The target was a diadenosine tetraphosphate (Ap4A) hydrolase-like protein of the HIT family, from Legionella israelensis. The site ran from its N-terminal loop and first helix across several strands to the C-terminal helix and nearby loops.

Target sequence: MVFHIDSRILSACVFIAQWELSEVYLKDESRFPWFILIPRVENVQEIHQLSSHHQRILMEEISHVSEIISKQFKPDKINVASLGNIVSQLHIHVVGRSQIDPFWPNGIWQPNYTPHPYLKSDIENLQKKLQSVLKEI

The starting design was an 82-residue minibinder that met this surface with two helices and a C-terminal tail.

Starting sequence: NKKKKDKKELKAILKVLEKLRDKAADVFNDLKEEIEKNFKDEKESKKGIFEVNQAASEVMWPFREQIQLVYYLLNGEPYDFI

Predicted structure:
Amino acid sequence: MVFHIDSRILSACVFIAQWELSEVYLKDESRFPWFILIPRVENVQEIHQLSSHHQRILMEEISHVSEIISKQFKPDKINVASLGNIVSQLHIHVVGRSQIDPFWPNGIWQPNYTPHPYLKSDIENLQKKLQSVLKEI
Amino acid sequence: NKKKKDKKELKAILKVLEKLRDKAADVFNDLKEEIEKNFKDEKESKKGIFEVNQAASEVMWPFREQIQLVYYLLNGEPYDFI
């Protein structure tokens, strides 16, 4: 059995934490605090393919990252989604949203979305801060 | 004709960059598998996984930057598939 993370996720995100079920990443998109949770289960593309035990852990992990987003970024809303139409490996988006963000009130998964990366020093500093805050759970 | 040749060269460069990104990811994924297999103590295994994931974040940046640049030159927009 080999759990591998898709190279496209690895190349678009920075690592934050390994939790009980998921690896937690921050997507390099400066306009939204955008976390990616990847359950460490081989060959899973959909939530229903996880055991009920893993589904419960996943919900707890989604809730935990949502609390951290709320505390650290003070968003107006949190959006949670599993899409996977391009990268089929199961990964959960947990995204802080603001009424002033460029897509409000629409979802951020827009046809002409283009990434707005962080400055490298900014994402490195943010990564270190988040790694301290999002310790093991 | 010249623009057509330039696009063909850029597409070839992008394909090589994506292949190299994929190979780099394979190395990091394989390293994590070896750590889990060889370190039975959960605390030591998680420390090793953290270090590999940290290194992956640093190594994958140049690939992302170059892939986004070449994709932009081809299509006029940055690339993001997740």

All structures and binding outcomes here were computed, and none was measured. Each mutant was built on the best design so far, called the template, and compared with it. Residues belong to the binder unless marked as the target's.

## Mutant 1

With A25V and N53S in place, the binder was predicted to bind far worse. In helix 2, N53 had rested on target F15 and hydrogen-bonded to target E23. The shorter serine kept the ring contact but lost the bond. In helix 1, V25 still touched target S7 and also reached target L10. The missing bond seemed the likelier culprit, though neither mutation was tested alone.

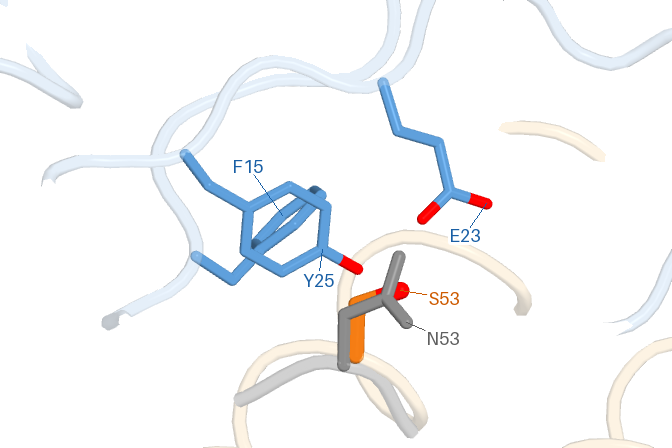
N53S beside target F15, E23 and Y25, with the old side chain gray, the new one orange and target residues blue. Only one of the repeated predictions is pictured each time, with dashes for its possible hydrogen bonds; a bond that most other predictions lack is treated as absent in the text.

## Mutant 2

The computed verdict on D22E, E33K, E36L and N53T was much weaker binding. T53 lay against target F15 and Y25 without bonding to target E23, and E22 gave up the hydrogen bond to target S7. K33 and L36 both touched target V2, which apparently did not make up for those polar links.

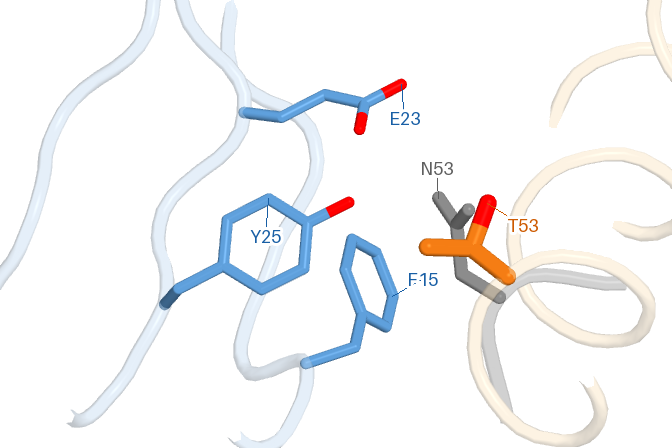
N53T near target F15, E23 and Y25.

## Mutant 3

The N29Y, Q54N, E65V and Q66L variant was predicted to bind better, and became the template. N29 had touched target H4 and bonded to the backbone of target I5. Tyrosine traded that bond for broader contact across target V2, F3 and H4, a plausible fit for a large ring.

N54 hydrogen-bonded to target Q127 as well as Q131, and E36 engaged the target's N-terminus, although K32 lost its salt bridge to target E23. V65 and L66 made no lasting contact. No single mutation could take the credit.

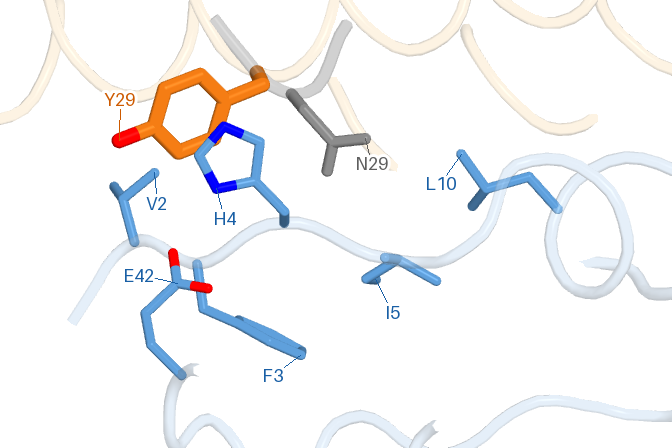
N29Y beside target V2, F3, H4 and I5.

## Mutant 4

The thing to know about E36S and R64Q is that they left predicted binding about the same. S36 let go of the backbone of target M1 and V2. Q64 stayed against target S11 and A12 but lost arginine's salt bridge to target D28. Those links looked dispensable here, and the template was kept.

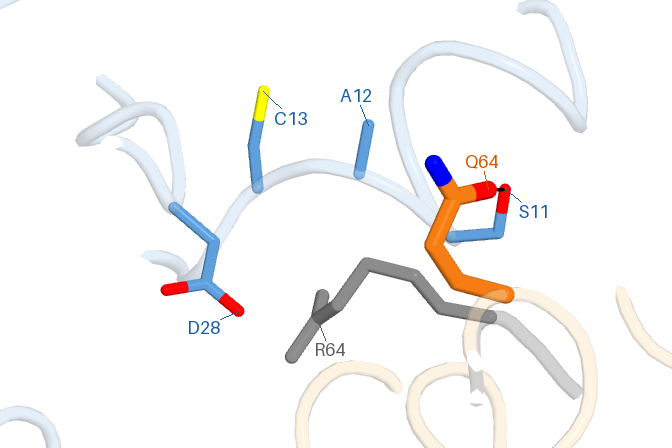
R64Q near target S11, A12 and D28.

## Mutant 5

Under K32L and F50L, modelled binding was far worse. K32 had leaned on target V2, whereas leucine found no stable partner. L50 still touched target F15, but without an aromatic ring of its own. Losing either lysine's reach or phenylalanine's flat face could have mattered.

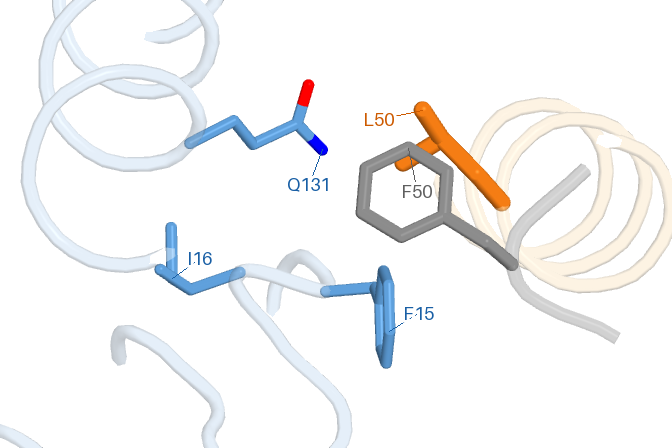
F50L beside target F15, I16 and Q131.

## Mutant 6

Carrying R21W, Y29S, K46S and F50T, the binder was expected to bind far worse. In the template, R21 had hydrogen-bonded to target S7, Y29 had covered the target's N-terminal loop, K46 had paired with target E136, and F50 had met target F15. The mutant could not be placed reliably on the target, so its contacts offered no explanation.

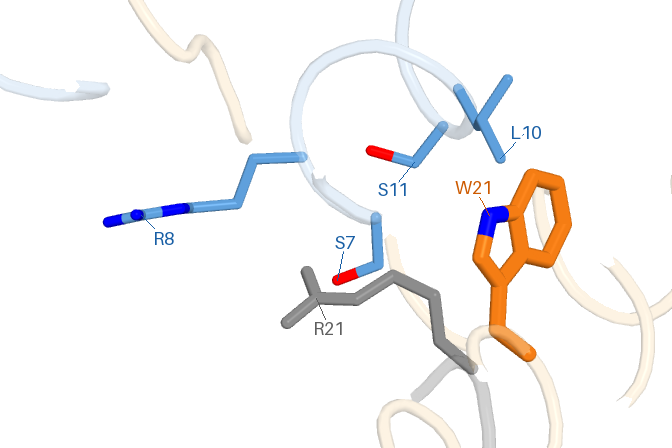
R21W with target S7, R8, L10 and S11.

## Mutant 7

For Y29F, E33V, N53H and D80L, the verdict was a large drop in predicted binding. F29 kept tyrosine's partners, V33 touched target V2, and H53 preserved the bond to target E23. The clearest change lay in the tail, where D80 had formed a salt bridge with target K27 and rested on target Y113. Leucine touched target I86 instead, so the lost charge pair may have contributed.

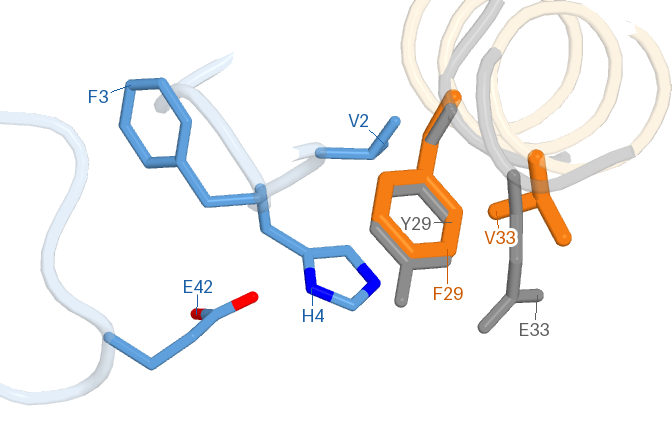
Y29F and E33V near target V2, F3 and H4.

## Mutant 8

The R21H, E36Y, S57D and I82M variant bound far worse in the prediction. Branched I82 had nestled among target I9, A12, K27, I36 and V87, and methionine lost the last two, suggesting a poorer fit in this largely hydrophobic patch. H21 moved its hydrogen bond from target S7 to S11, while Y36 left the target's N-terminus for target Q18. D57 added a bond to target Q127, which did not rescue the combination.

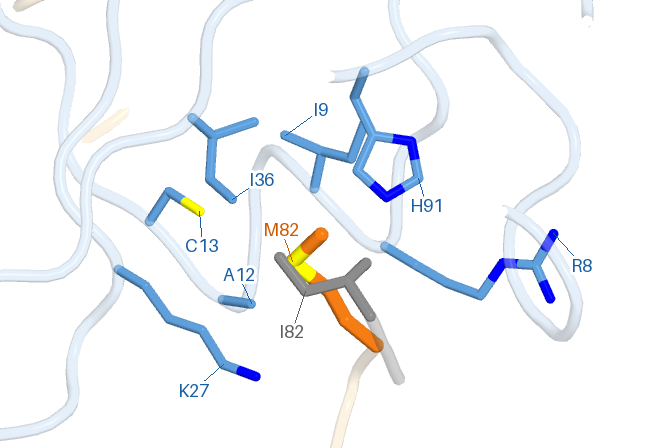
I82M among target I9, A12, K27 and I36.

## Mutant 9

Together, Y29M, E33D, I49M and N54Q weakened the predicted interaction. M29 held only target H4, giving up target V2 and F3, which suggested that a flexible chain covered this loop less well than a ring. D33 touched target V2, M49 only grazed target Q18, and Q54 kept the bonds to target Q127 and Q131.

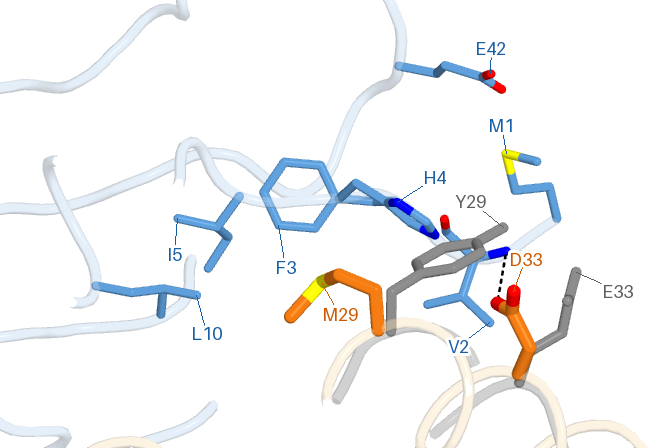
Y29M and E33D beside target V2, F3 and H4.

## Mutant 10

Under A25V, S57T, R64K and F81S, computed binding was essentially unaffected, and the template stayed. The main interactions survived: T57 bonded to the backbone of target F15, K64 supplied a positive charge for target D28, and S81 still touched target R8. V25 again reached target L10, and its tolerance here pointed further toward N53S as the trouble in mutant 1.

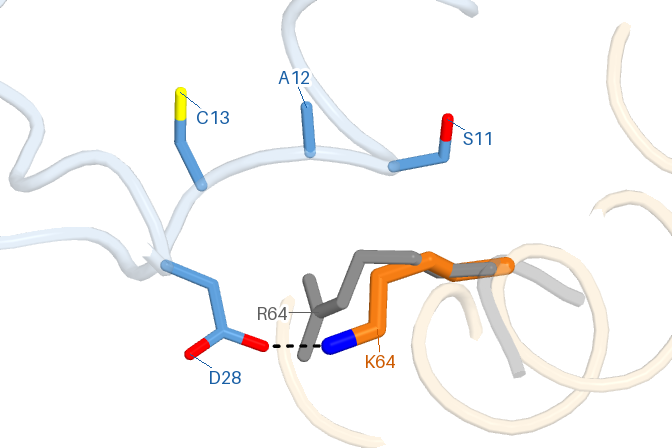
R64K near target S11, A12 and D28.

## Mutant 11

With R21N and M60Q in place, predicted binding fell sharply. Both positions faced the target's first helix. The shorter N21 lost arginine's bond to target S7 and only brushed the helix, while polar Q60 kept target L10 but lost target S11. A looser hold on this helix was a plausible cause.

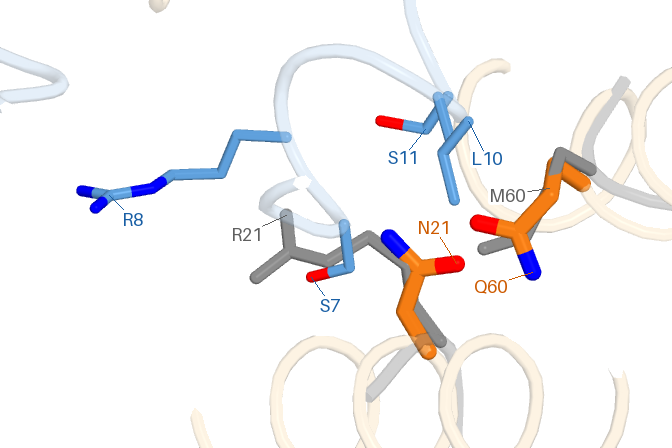
R21N and M60Q beside target S7, L10 and S11.

## Mutant 12

The modelled verdict on R21P and N53H was much worse binding. P21 lost the bond to target S7, and proline, lacking a backbone NH, may also have disturbed helix 1. H53 lay against target F15 and E23, but this time its hydrogen bond went to target Q18.

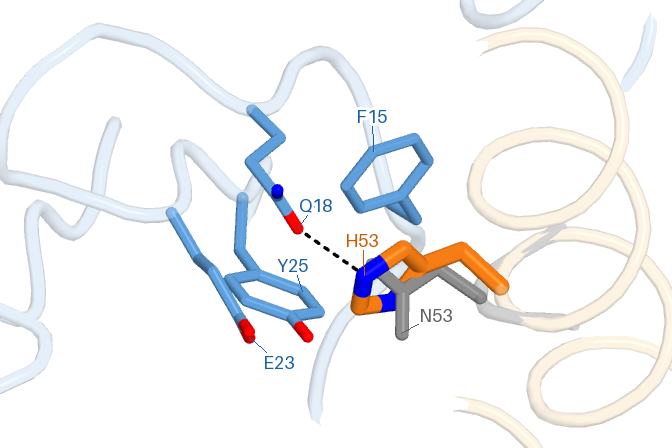
N53H near target F15, Q18 and E23.

## Mutant 13

The N54Y and P78L variant was predicted to bind about as well, and was not carried forward. Y54 rested against target Q127 and Q131 in place of hydrogen-bonding to them. In the tail, L78 kept target P115 and exchanged target T114 for P117. Both spots seemed to accept more than one kind of contact.

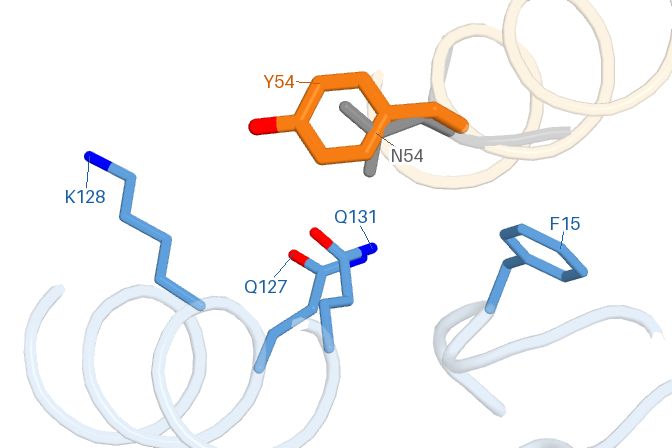
N54Y beside target Q127 and Q131.

## Mutant 14

What K46H, M60S, P78L and Y79L did was weaken the predicted interaction. Small S60 scarcely reached target L10 and S11, where methionine had sat. H46 replaced a salt bridge to target E136 with contact on target Q18, and L79, like the tyrosine before it, stayed peripheral. L78 behaved as in mutant 13, making positions 60 and 46 likelier suspects.

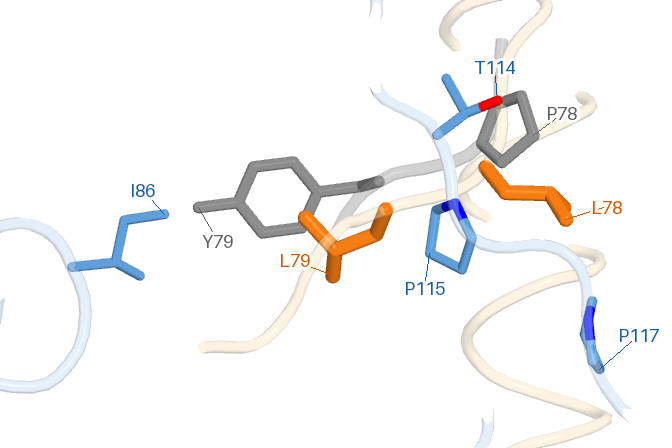
P78L and Y79L near target I86, T114, P115 and P117.

## Mutant 15

Under Y29D, K32I, E33Q and R64K, binding was computed to be far worse. D29 retained only target H4, I32 lost target V2, and the unchanged E36 turned from the target's N-terminus to target R40. Q33 did touch target V2. Since K64 still paired with target D28 and had been tolerated before, thinner coverage of the target's N-terminal loop looked the better explanation.

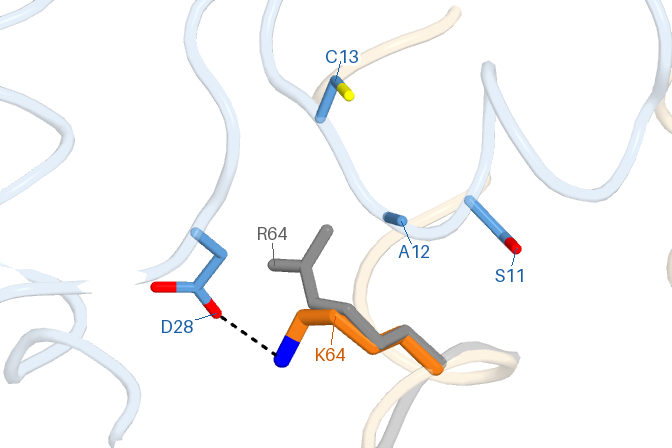
R64K beside target S11, C13 and D28.

## Mutant 16

With K19D and L69G in place, the binder was predicted to bind better, and this mutant became the template. Neither position had a lasting target contact before or after. Elsewhere, K32 regained its salt bridge to target E23 and D80 touched target P115, but both changes had also appeared in poorer mutants. The contacts did not explain the gain.

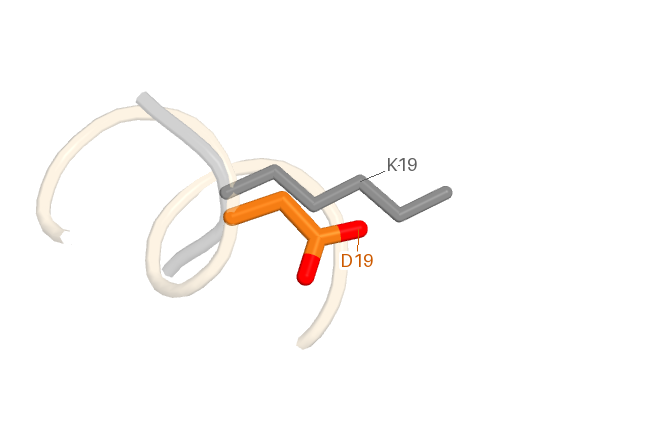
K19D, with no target residue close enough to be drawn.

## Mutant 17

The verdict for E36D, N53D, R64L and P78F was far weaker predicted binding. D53 put a negative charge beside target E23, replacing a hydrogen bond with likely repulsion. L64 lost the salt bridge to target D28 and the bonds to the backbone of target S11 and C13. The shorter D36 hardly reached target M1 and V2, and F78 kept target T114 but not P115.

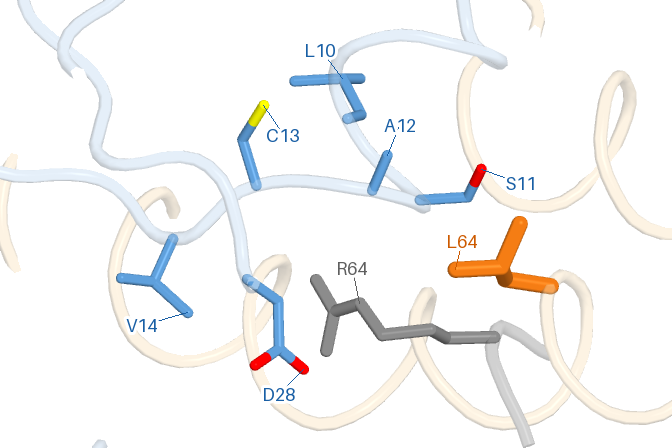
R64L near target S11, A12, C13 and D28.

## Mutant 18

The R21S, F50Y, M60H and F81L variant was expected to bind far worse. S21 lost the bond to target S7, and H60 lost target S11, echoing mutant 11. Y50 stayed on target F15 and bonded to the backbone of target Q18, while L81 moved from target R8 to target S11 and A12. These new contacts apparently could not offset the losses.

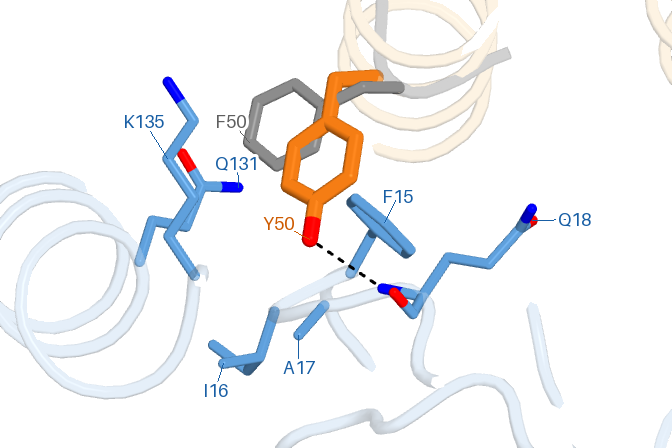
F50Y beside target F15, A17, Q18 and Q131.

## The final design

Mutant 16 was the best design overall, with better predicted binding than the start and a confidently modelled interface. It carried N29Y, Q54N, E65V and Q66L from mutant 3, plus K19D and L69G.

Final sequence: NKKKKDKKELKAILKVLEDLRDKAADVFYDLKEEIEKNFKDEKESKKGIFEVNNAASEVMWPFRVLIQGVYYLLNGEPYDFI

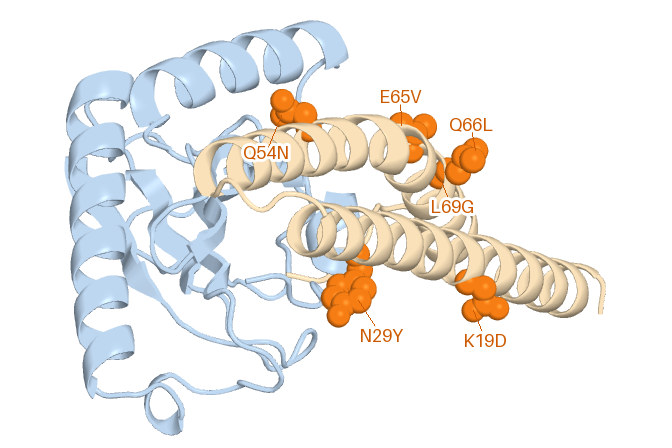
The final complex, with the target pale blue, the binder pale orange and side chains that differ from the start as orange spheres.

## What this target wants

Because mutations always came in groups, each position's role remained an inference. Along the target's N-terminal loop and first helix, the predictions favored tyrosine at 29 for broad coverage, lysine at 32, a long hydrogen-bonding arginine at 21 and a hydrophobic methionine at 60. Around target F15 they favored phenylalanine at 50 and asparagine at 53, whose neutral amide could donate a bond to target E23. In the tail they favored an acidic D80 opposite target K27 and a branched, hydrophobic I82. W61, lying against target D28, K120 and I123, was never varied.

The predictions left room for serine at 36 and 81, tyrosine at 54, threonine at 57, lysine or glutamine at 64, and leucine at 78. They disfavored combinations that replaced R21 or M60, removed the ring at 29 or 50, or swapped N53 for a smaller, bulkier or acidic side chain.